# Designing a nanobody against a SLAP domain-containing protein

Target, a SLAP domain-containing protein from Pseudalkalibacillus: MADRLIFEPSWEKAIAKQDRKAIEQLHKASPLQKGKLTWTPIRAAMNHQGSLLAMVLIQNGKEETFRAEGIFLDYYENKRGKVASFRFYVPQVVVPPNSSMPWTFVFPKISLHQRPSLVQWEIQLSKYSYD

Starting nanobody (numbered sequentially, not by an antibody scheme): QVQLVETGGGLVQPGGSLRLSCAASGFSSFGFEMGWARQVPGKGLEWVSYIKSDGDAKYQDSVKGRFTISRDNAKSTVYLQMNSLKPEDTAVYYCATGYPGGPGLEFWASWGQGTQVTVSS

Computed backbone of the complex, before any changes:
């Protein structure tokens, strides 16, 4: 199965050529896992309001389309466990089977259980998420 | 994780010039936008200028023609050349990275500690 890299239209318009190439390289290095939805980390940081920005490559190895409509995402850090959890409604995020899409999720300050270290982190779809 | 450090602030007379530097460490191959924002006394944080990894730059109307943003990707450094400085340019200047996904400063991250610029006679 071919793994297709998709950019949401507003990303397509806004992303600089060098940044696109960097995401393409990450995609080549990150094979799909058949039957799984995975979240390859790209970059995490804090904004001036204390919210956590987590950029991931969403990789859909499942046979059904993934839609980020009412999903719970958990942000974990090694040795610290779950640092943030938030429900996202992002209808722009539609990832067909055998496809990958980059996206930046903003965890509001209020959703943070503690200050993130931004080191050795991951995103997981929460078991409470609506499928 | 990207860390940013601003330098080059100081006291300058009206009409003077300063050059701010923002040195990045931990900079990933994903060369996000880099930008400057300022905290003017008694006001909120406002964007000043940003530059994409390909060199495309934008400026707030109040600084257009007086400020120039540039970037040296080999040194992972962004500069803000500030000419024809006015007392209203007095602020703490912050450097940050921009993330795709939305407009506005909420998508700017990895903020530096800031450098004070004071324009006074």
């Amino acid at each position: 199965m071919a793994d297709r890299l998709i950019f949401e239209p507003s990303w397509e318009k806004a992303i600089a050529k060098q940044d696109r190439k960097a995401i393409e390289q990450l995609h080549k290095a990150s094979p799909l896992q058949k039957g799984k939805l995975t979240w390859t980390p790209i970059r995490a940081a804090m904004n001036h309001q204390g919210s956590l920005l987590a950029m991931v490559l969403i990789q859909n190895g499942k046979e059904e389309t993934f839609r980020a409509e009412g999903i719970f995402l958990d942000y974990y850090e090694n040795k610290r466990g779950k640092v943030a959890s938030f429900r996202f409604y992002v209808p722009q995020v539609v990832v067909p089977p055998n496809s990958s899409m980059p996206w930046t999720f903003v965890f509001p300050k209020i959703s943070l259980h503690q200050r993130p270290s931004l080191v050795q982190w991951e995103i997981q779809l929460s078991k409470y998420s609506y499928d | 994780q990207v860390q940013l450090v601003e330098t080059g602030g100081g006291l300058v007379q009206p009409g003077g010039s300063l050059r701010l530097s923002c040195a990045a460490s931990g900079f990933s191959s994903f060369g996000f936008e880099m930008g400057w924002a300022r905290q003017v006394p008694g006001k909120g944080l406002e964007w000043v200028s940003y530059i994409k990894s390909d060199g495309d730059a934008k400026y707030q109307d109040s600084v257009k023609g007086r400020f120039t943003i540039s970037r040296d990707n080999a040194k992972s450094t962004v500069y803000l050349q500030m000419n024809s400085l006015k007392p209203e340019d007095t602020a703490v200047y912050y450097c940050a990275t921009g993330y795709p996904g939305g407009p506005g400063l909420e998508f700017w991250a990895s903020w530096g500690q800031g450098t004070q610029v004071t324009v006074s006679s």

All structures and changes in binding described here are predicted rather than measured.

## Design 1

Problem: In the starting nanobody, our template, CDR3 residue P100 rests against target W11 and M55, and its backbone hydrogen-bonds to target T104. Binder F107 lies against target T104 and V106. What does P100G+F107Y do?

Solution: The modelled interaction gets weaker. G100 only grazes target W11, and Y107 keeps only V106. Lost packing is a plausible cause, though neither substitution is isolated.

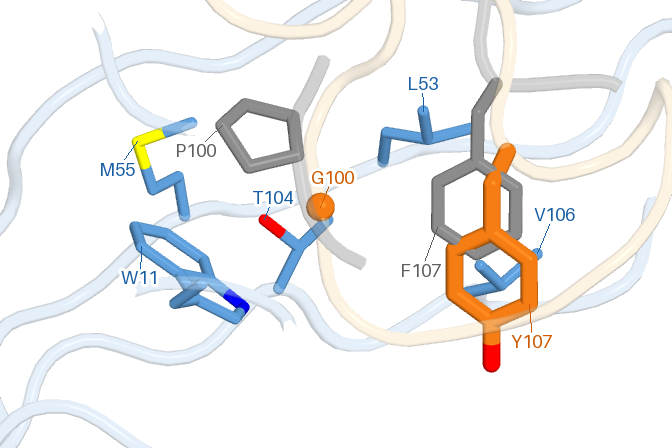
P100G+F107Y with target W11, M55, T104 and V106; old side chains are gray, new ones orange and target residues blue. Dashes in these pictures mark polar contacts in a single prediction; the text goes by what most predictions agree on, which may be fewer bonds.

## Design 2

Problem: Y99 in CDR3 hydrogen-bonds to target R43 and contacts R43, A45, L53, M55 and T104. How does Y99L fare?

Solution: Predicted binding is sharply reduced, and no reliable complex emerges. In this template, the loop may depend on tyrosine's reach and hydroxyl group.

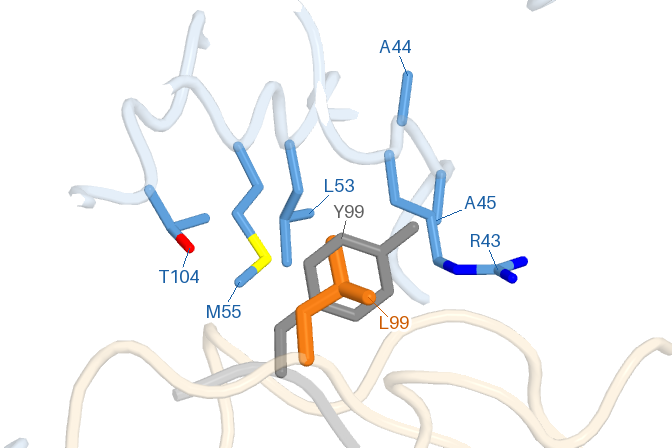
Y99L with target R43, A45, L53 and M55.

## Design 3

Problem: S53 in CDR2 touches target Q18 and hydrogen-bonds to D19, while G102 in CDR3 has no stable partner. What follows from S53D+G102Q?

Solution: The pair is predicted to be beneficial and becomes the template. D53 hydrogen-bonds to the backbone of target Q18. Q102 lies against target W11, W103 and T104, hydrogen-bonding to W11 and the T104 backbone. These polar anchors probably outweigh the lost bonds from binder positions 53 and 100, but the credit cannot be divided.

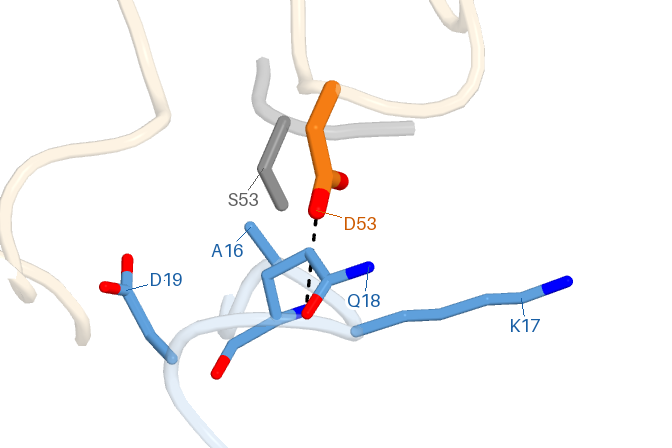
S53D with target K17, Q18 and D19.

## Design 4

Problem: In CDR3, L105 only brushes target H48, and F107 sits on target T104 and V106. What happens with L105A+F107Y?

Solution: The modelled interaction gets much weaker, leaving no dependable pose. Leucine might support the loop's shape, or tyrosine's hydroxyl might suit the largely nonpolar contact poorly.

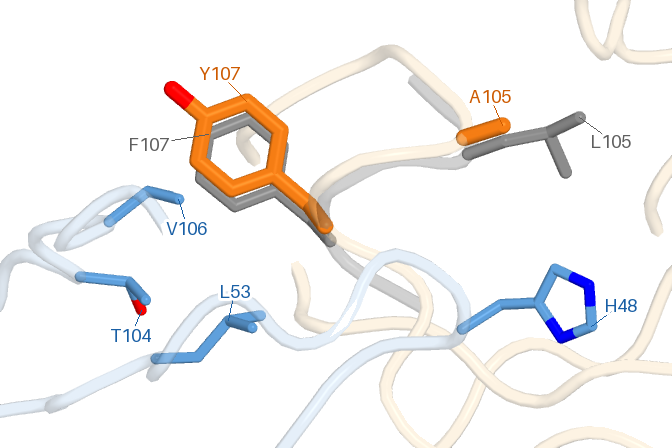
L105A+F107Y with target H48, T104 and V106.

## Design 5

Problem: K58 in CDR2 makes no lasting target contact, and E106 in CDR3 bonds through its backbone to target N47. What is the effect of K58Y+E106D?

Solution: It is predicted to be strongly deleterious. D106 keeps the hydrogen bond, and Y58 finds no partner. Farther away, binder F30 loses its bond to target R43, and binder F32 leaves target Q18. The local contacts do not explain so large a drop.

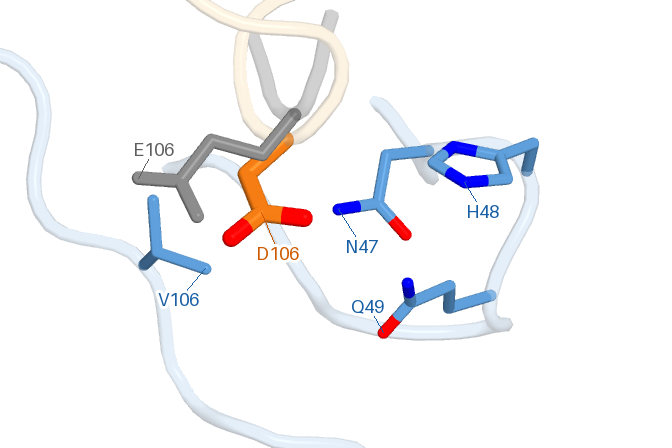
E106D with target N47, H48 and Q49.

## Design 6

Problem: Binder Y99 now contacts target R43, A45, L53, M55 and T104 and hydrogen-bonds to the A45 backbone. Binder P100 meets target W11, I15, D19 and M55. What does Y99L+P100G do here?

Solution: Predicted binding is improved, and this design becomes the template. L99 nestles against target R43 and L53, while G100 merely skims proline's former partners. Binder F32 regains target R43, although binder F30 loses packing.

Both substitutions appeared earlier in designs predicted to bind less well, so context matters. Glycine may free the loop to seat leucine, with D53 and Q102 now holding the binder in place.

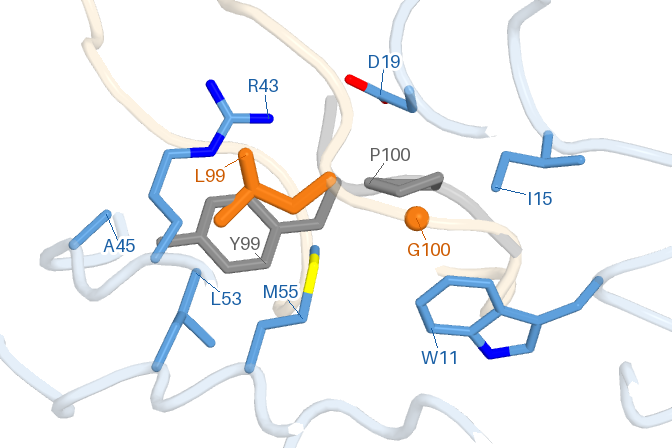
Y99L+P100G with target W11, R43, L53 and M55.

## Design 7

Problem: Binder D53 now touches target A16 and K17 and hydrogen-bonds to the K17 and Q18 backbone. Binder Q102 bonds to target W11 and T104. What if D53S+Q102G restores the original residues?

Solution: Predicted binding falls steeply, and the binder has no trustworthy placement. This suggests that the L99 and G100 loop relies on one or both anchors.

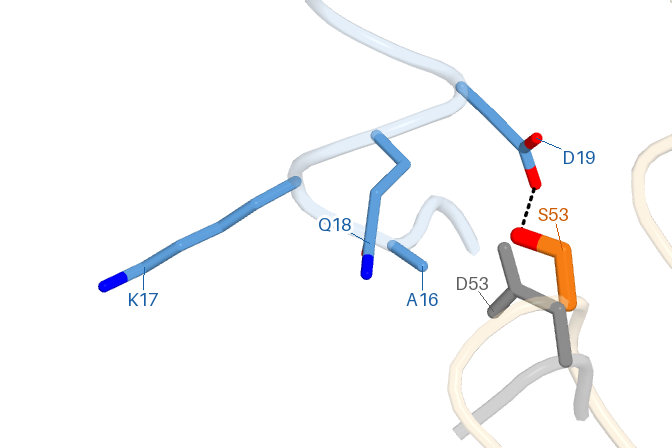
D53S with target A16, K17 and Q18.

## Design 8

Problem: S29 in CDR1 has no steady partner, and the backbone of G101 in CDR3 hydrogen-bonds to target S10. How does S29D+G101S compare?

Solution: The modelled interaction gets weaker. D29 stays unengaged. S101 touches target W11, A14 and I15 and bonds to the I15 backbone, but the S10 bond disappears. A side chain here may shift the loop, though D29 could also contribute.

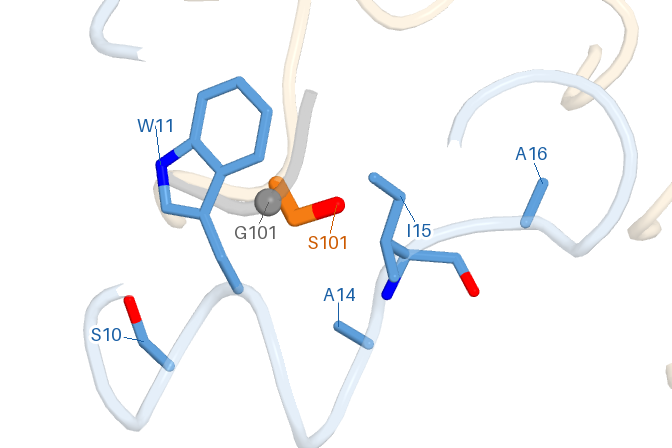
G101S with target S10, W11, A14 and I15.

## Design 9

Problem: Binder G101 bonds to target S10, and binder F107 covers target T104 and V106. What comes of G101R+F107W?

Solution: The pair is predicted to be highly deleterious, with no convincing bound arrangement. Both residues grow, so crowding at either site is possible.

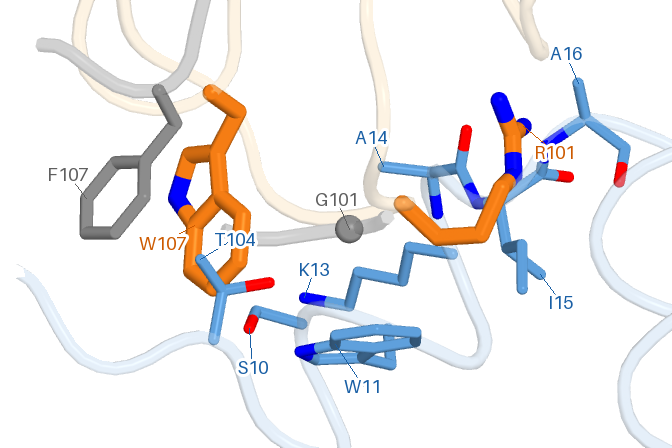
G101R+F107W laid onto the template's pose, with target S10, W11, A14 and T104.

## Design 10

Problem: Binder Q102 contacts target W11, W103 and T104, while A109 in CDR3 just grazes target A45, M46 and L53. What does Q102T+A109L change?

Solution: Predicted binding is greatly reduced, and the pose is uncertain. Threonine is probably too short to reproduce glutamine's hydrogen bonds, and leucine may not fit in alanine's space.

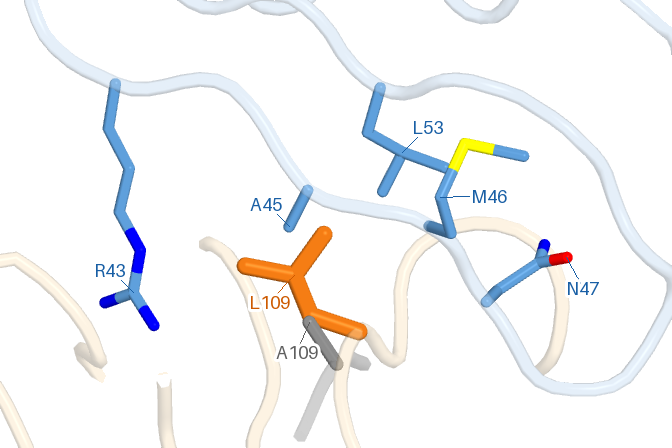
A109L with target A45, M46 and L53.

## Design 11

Problem: Binder A109 lies at the edge of contact with target A45, M46 and L53. What does A109N do alone?

Solution: The modelled interaction becomes far weaker. N109 presses on target A45, while binder framework residue W111 loses its contact with target N47. A larger side chain may lift this edge of the binder away, which would also fit the leucine result.

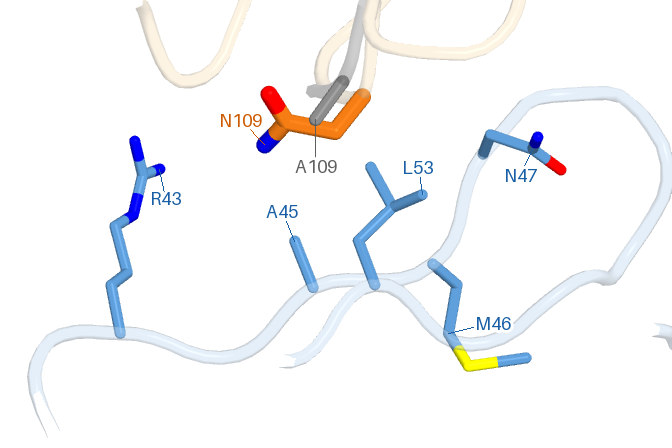
A109N with target A45, M46, N47 and L53.

## Design 12

Problem: Binder G100 only skims target W11, I15, D19 and M55. How does G100F fare?

Solution: It is predicted to be deleterious. F100 reaches target R43, A45, L53, M55 and T104, the patch that binder Y99 once covered, and its backbone bonds to T104. These additions do not explain the decline. Beside L99, glycine's conformational freedom may matter more than extra packing.

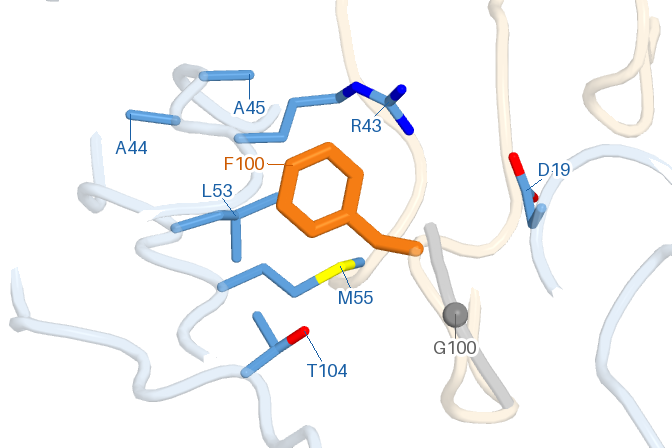
G100F with target R43, A45, L53, M55 and T104.

## Design 13

Problem: The backbone of binder E106 bonds to target N47, and W108 in CDR3 lightly touches target M46, N47, H48 and L53. What results from E106V+W108N?

Solution: Predicted binding drops heavily, and no credible pose remains. Tryptophan may brace CDR3 from within, or branched valine may distort the bonding backbone.

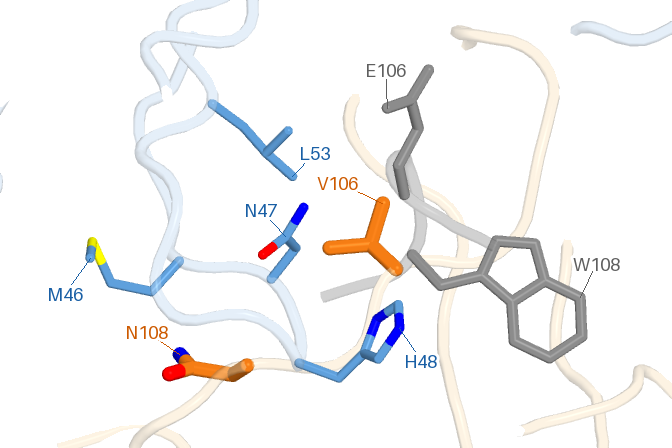
E106V+W108N laid onto the template's pose, with target M46, N47, H48 and L53.

## Design 14

Problem: D54 in CDR2 lies against target K17, and binder G101 bonds to target S10. What does D54T+G101A do?

Solution: The modelled interaction gets much weaker. T54 has no stable contact, and A101 touches target W11 and A14 without the S10 bond. Binder K52 also loses its bond to the target K13 backbone, and binder D53 its packing on K17. Removing a negative charge beside that lysine may hurt, as may adding a methyl group at binder position 101.

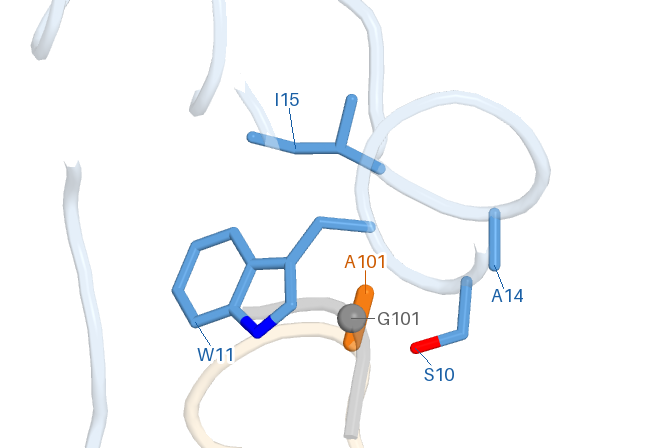
G101A with target S10, W11 and A14.

## Design 15

Problem: Binder G101 bonds to target S10, while binder L105 scarcely reaches target H48. What is the effect of G101R+L105F?

Solution: Predicted binding is severely reduced, with no well-defined complex. Arginine is common to this design and Design 9, which makes it a suspect, but phenylalanine is not cleared.

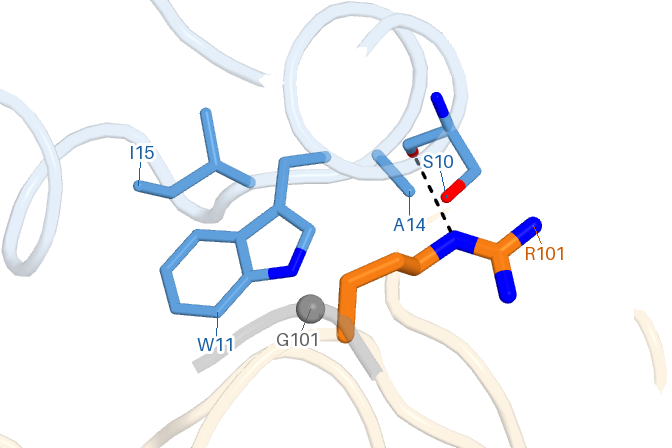
G101R with target S10, W11, A14 and I15.

## Design 16

Problem: Binder L99 sits against target R43 and L53, and binder Q102 hydrogen-bonds to target W11 and T104. How does L99W+Q102T compare?

Solution: The combination is predicted to be strongly deleterious. W99 spreads over target R43, A44, A45, L53 and M55 and bonds through its backbone to T104, but T102 loses all steady contact. The broader packing apparently cannot replace glutamine's anchor, and may carry a cost of its own.

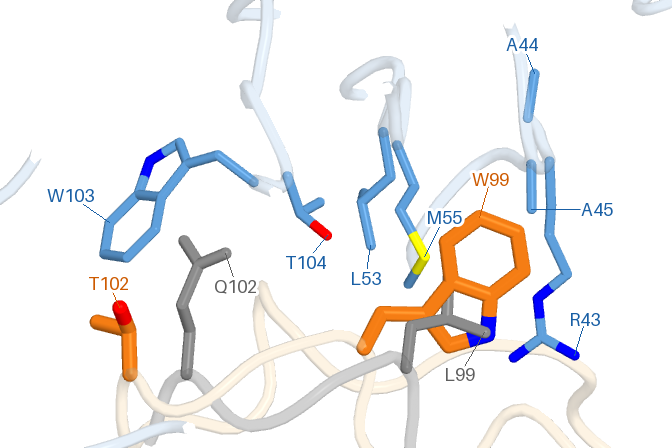
L99W+Q102T with target R43, L53, M55, W103 and T104.

## Design 17

Problem: Binder G101 has a backbone bond to target S10. What happens with G101K alone?

Solution: The modelled interaction gets far weaker, even though K101 keeps that bond and adds contacts with target W11 and A14. The contacts offer no explanation. Every design replacing G101 does worse, suggesting that the loop needs a backbone shape that glycine adopts most easily.

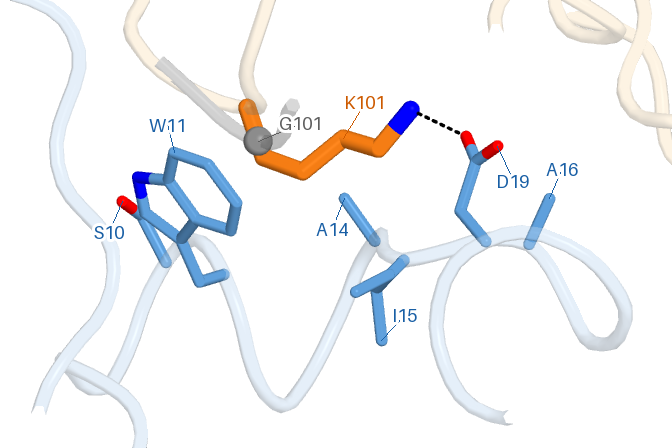
G101K with target S10, W11 and A14.

## Design 18

Problem: E33, at the end of CDR1, only brushes target A14 and A16. What does E33A do?

Solution: Predicted binding is improved, and the substitution is kept. A33 just grazes target A16, so added packing is not the explanation. Removing a carboxylate that lacks a charged target partner may lower the cost of shedding water beside these alanines.

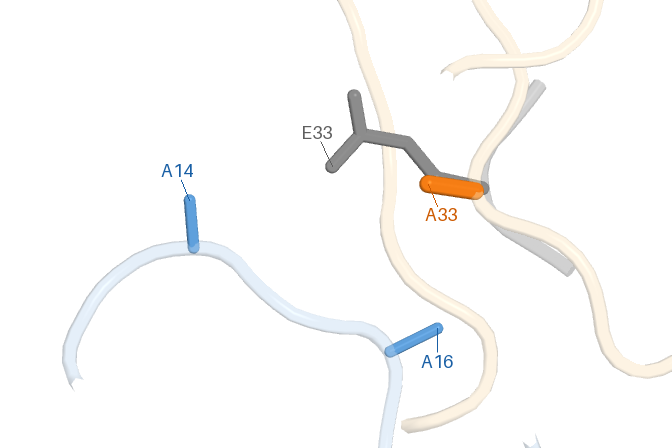
E33A with target A14 and A16.

## What this target wants

The best design overall is Design 18, which carries E33A+S53D+Y99L+P100G+G102Q. Its interface is confidently modelled, and its predicted binding is much stronger than that of the starting nanobody.

Final sequence: QVQLVETGGGLVQPGGSLRLSCAASGFSSFGFAMGWARQVPGKGLEWVSYIKDDGDAKYQDSVKGRFTISRDNAKSTVYLQMNSLKPEDTAVYYCATGLGGQPGLEFWASWGQGTQVTVSS

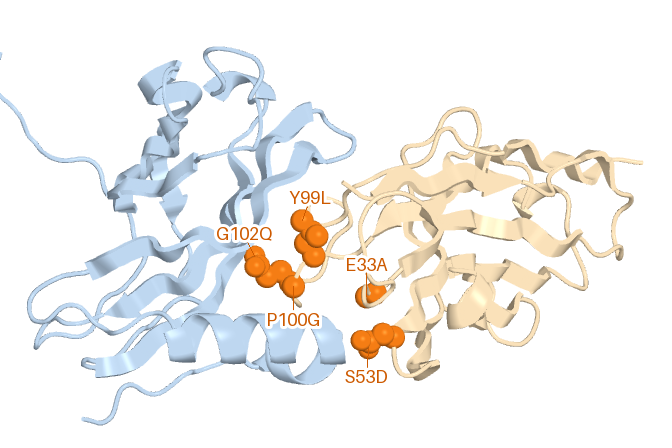
The final complex, with the target pale blue, the binder pale orange and side chains that differ from the start as orange spheres.

The predictions favor two polar anchors, supported here as a pair. In CDR2, D53 bonds to the backbone of target K17 and Q18, flanked by K52, which bonds to the target K13 backbone, and D54, which forms a salt bridge with K17. In CDR3, Q102 has the length to hydrogen-bond to target W11 and T104.

Around these anchors, the models favor moderate hydrophobic packing: binder L99 on target R43 and L53, F32 on target R43, and F107 on target T104 and V106. Framework L45 and W111 meet target H48, and the binder E106 backbone bonds to target N47.

Small residues are favored elsewhere in the binder, with glycine at 100 and 101 and alanine at 33 and 109. The predictions argue against enlarging these positions or shortening Q102, and against assuming that more contact means tighter binding.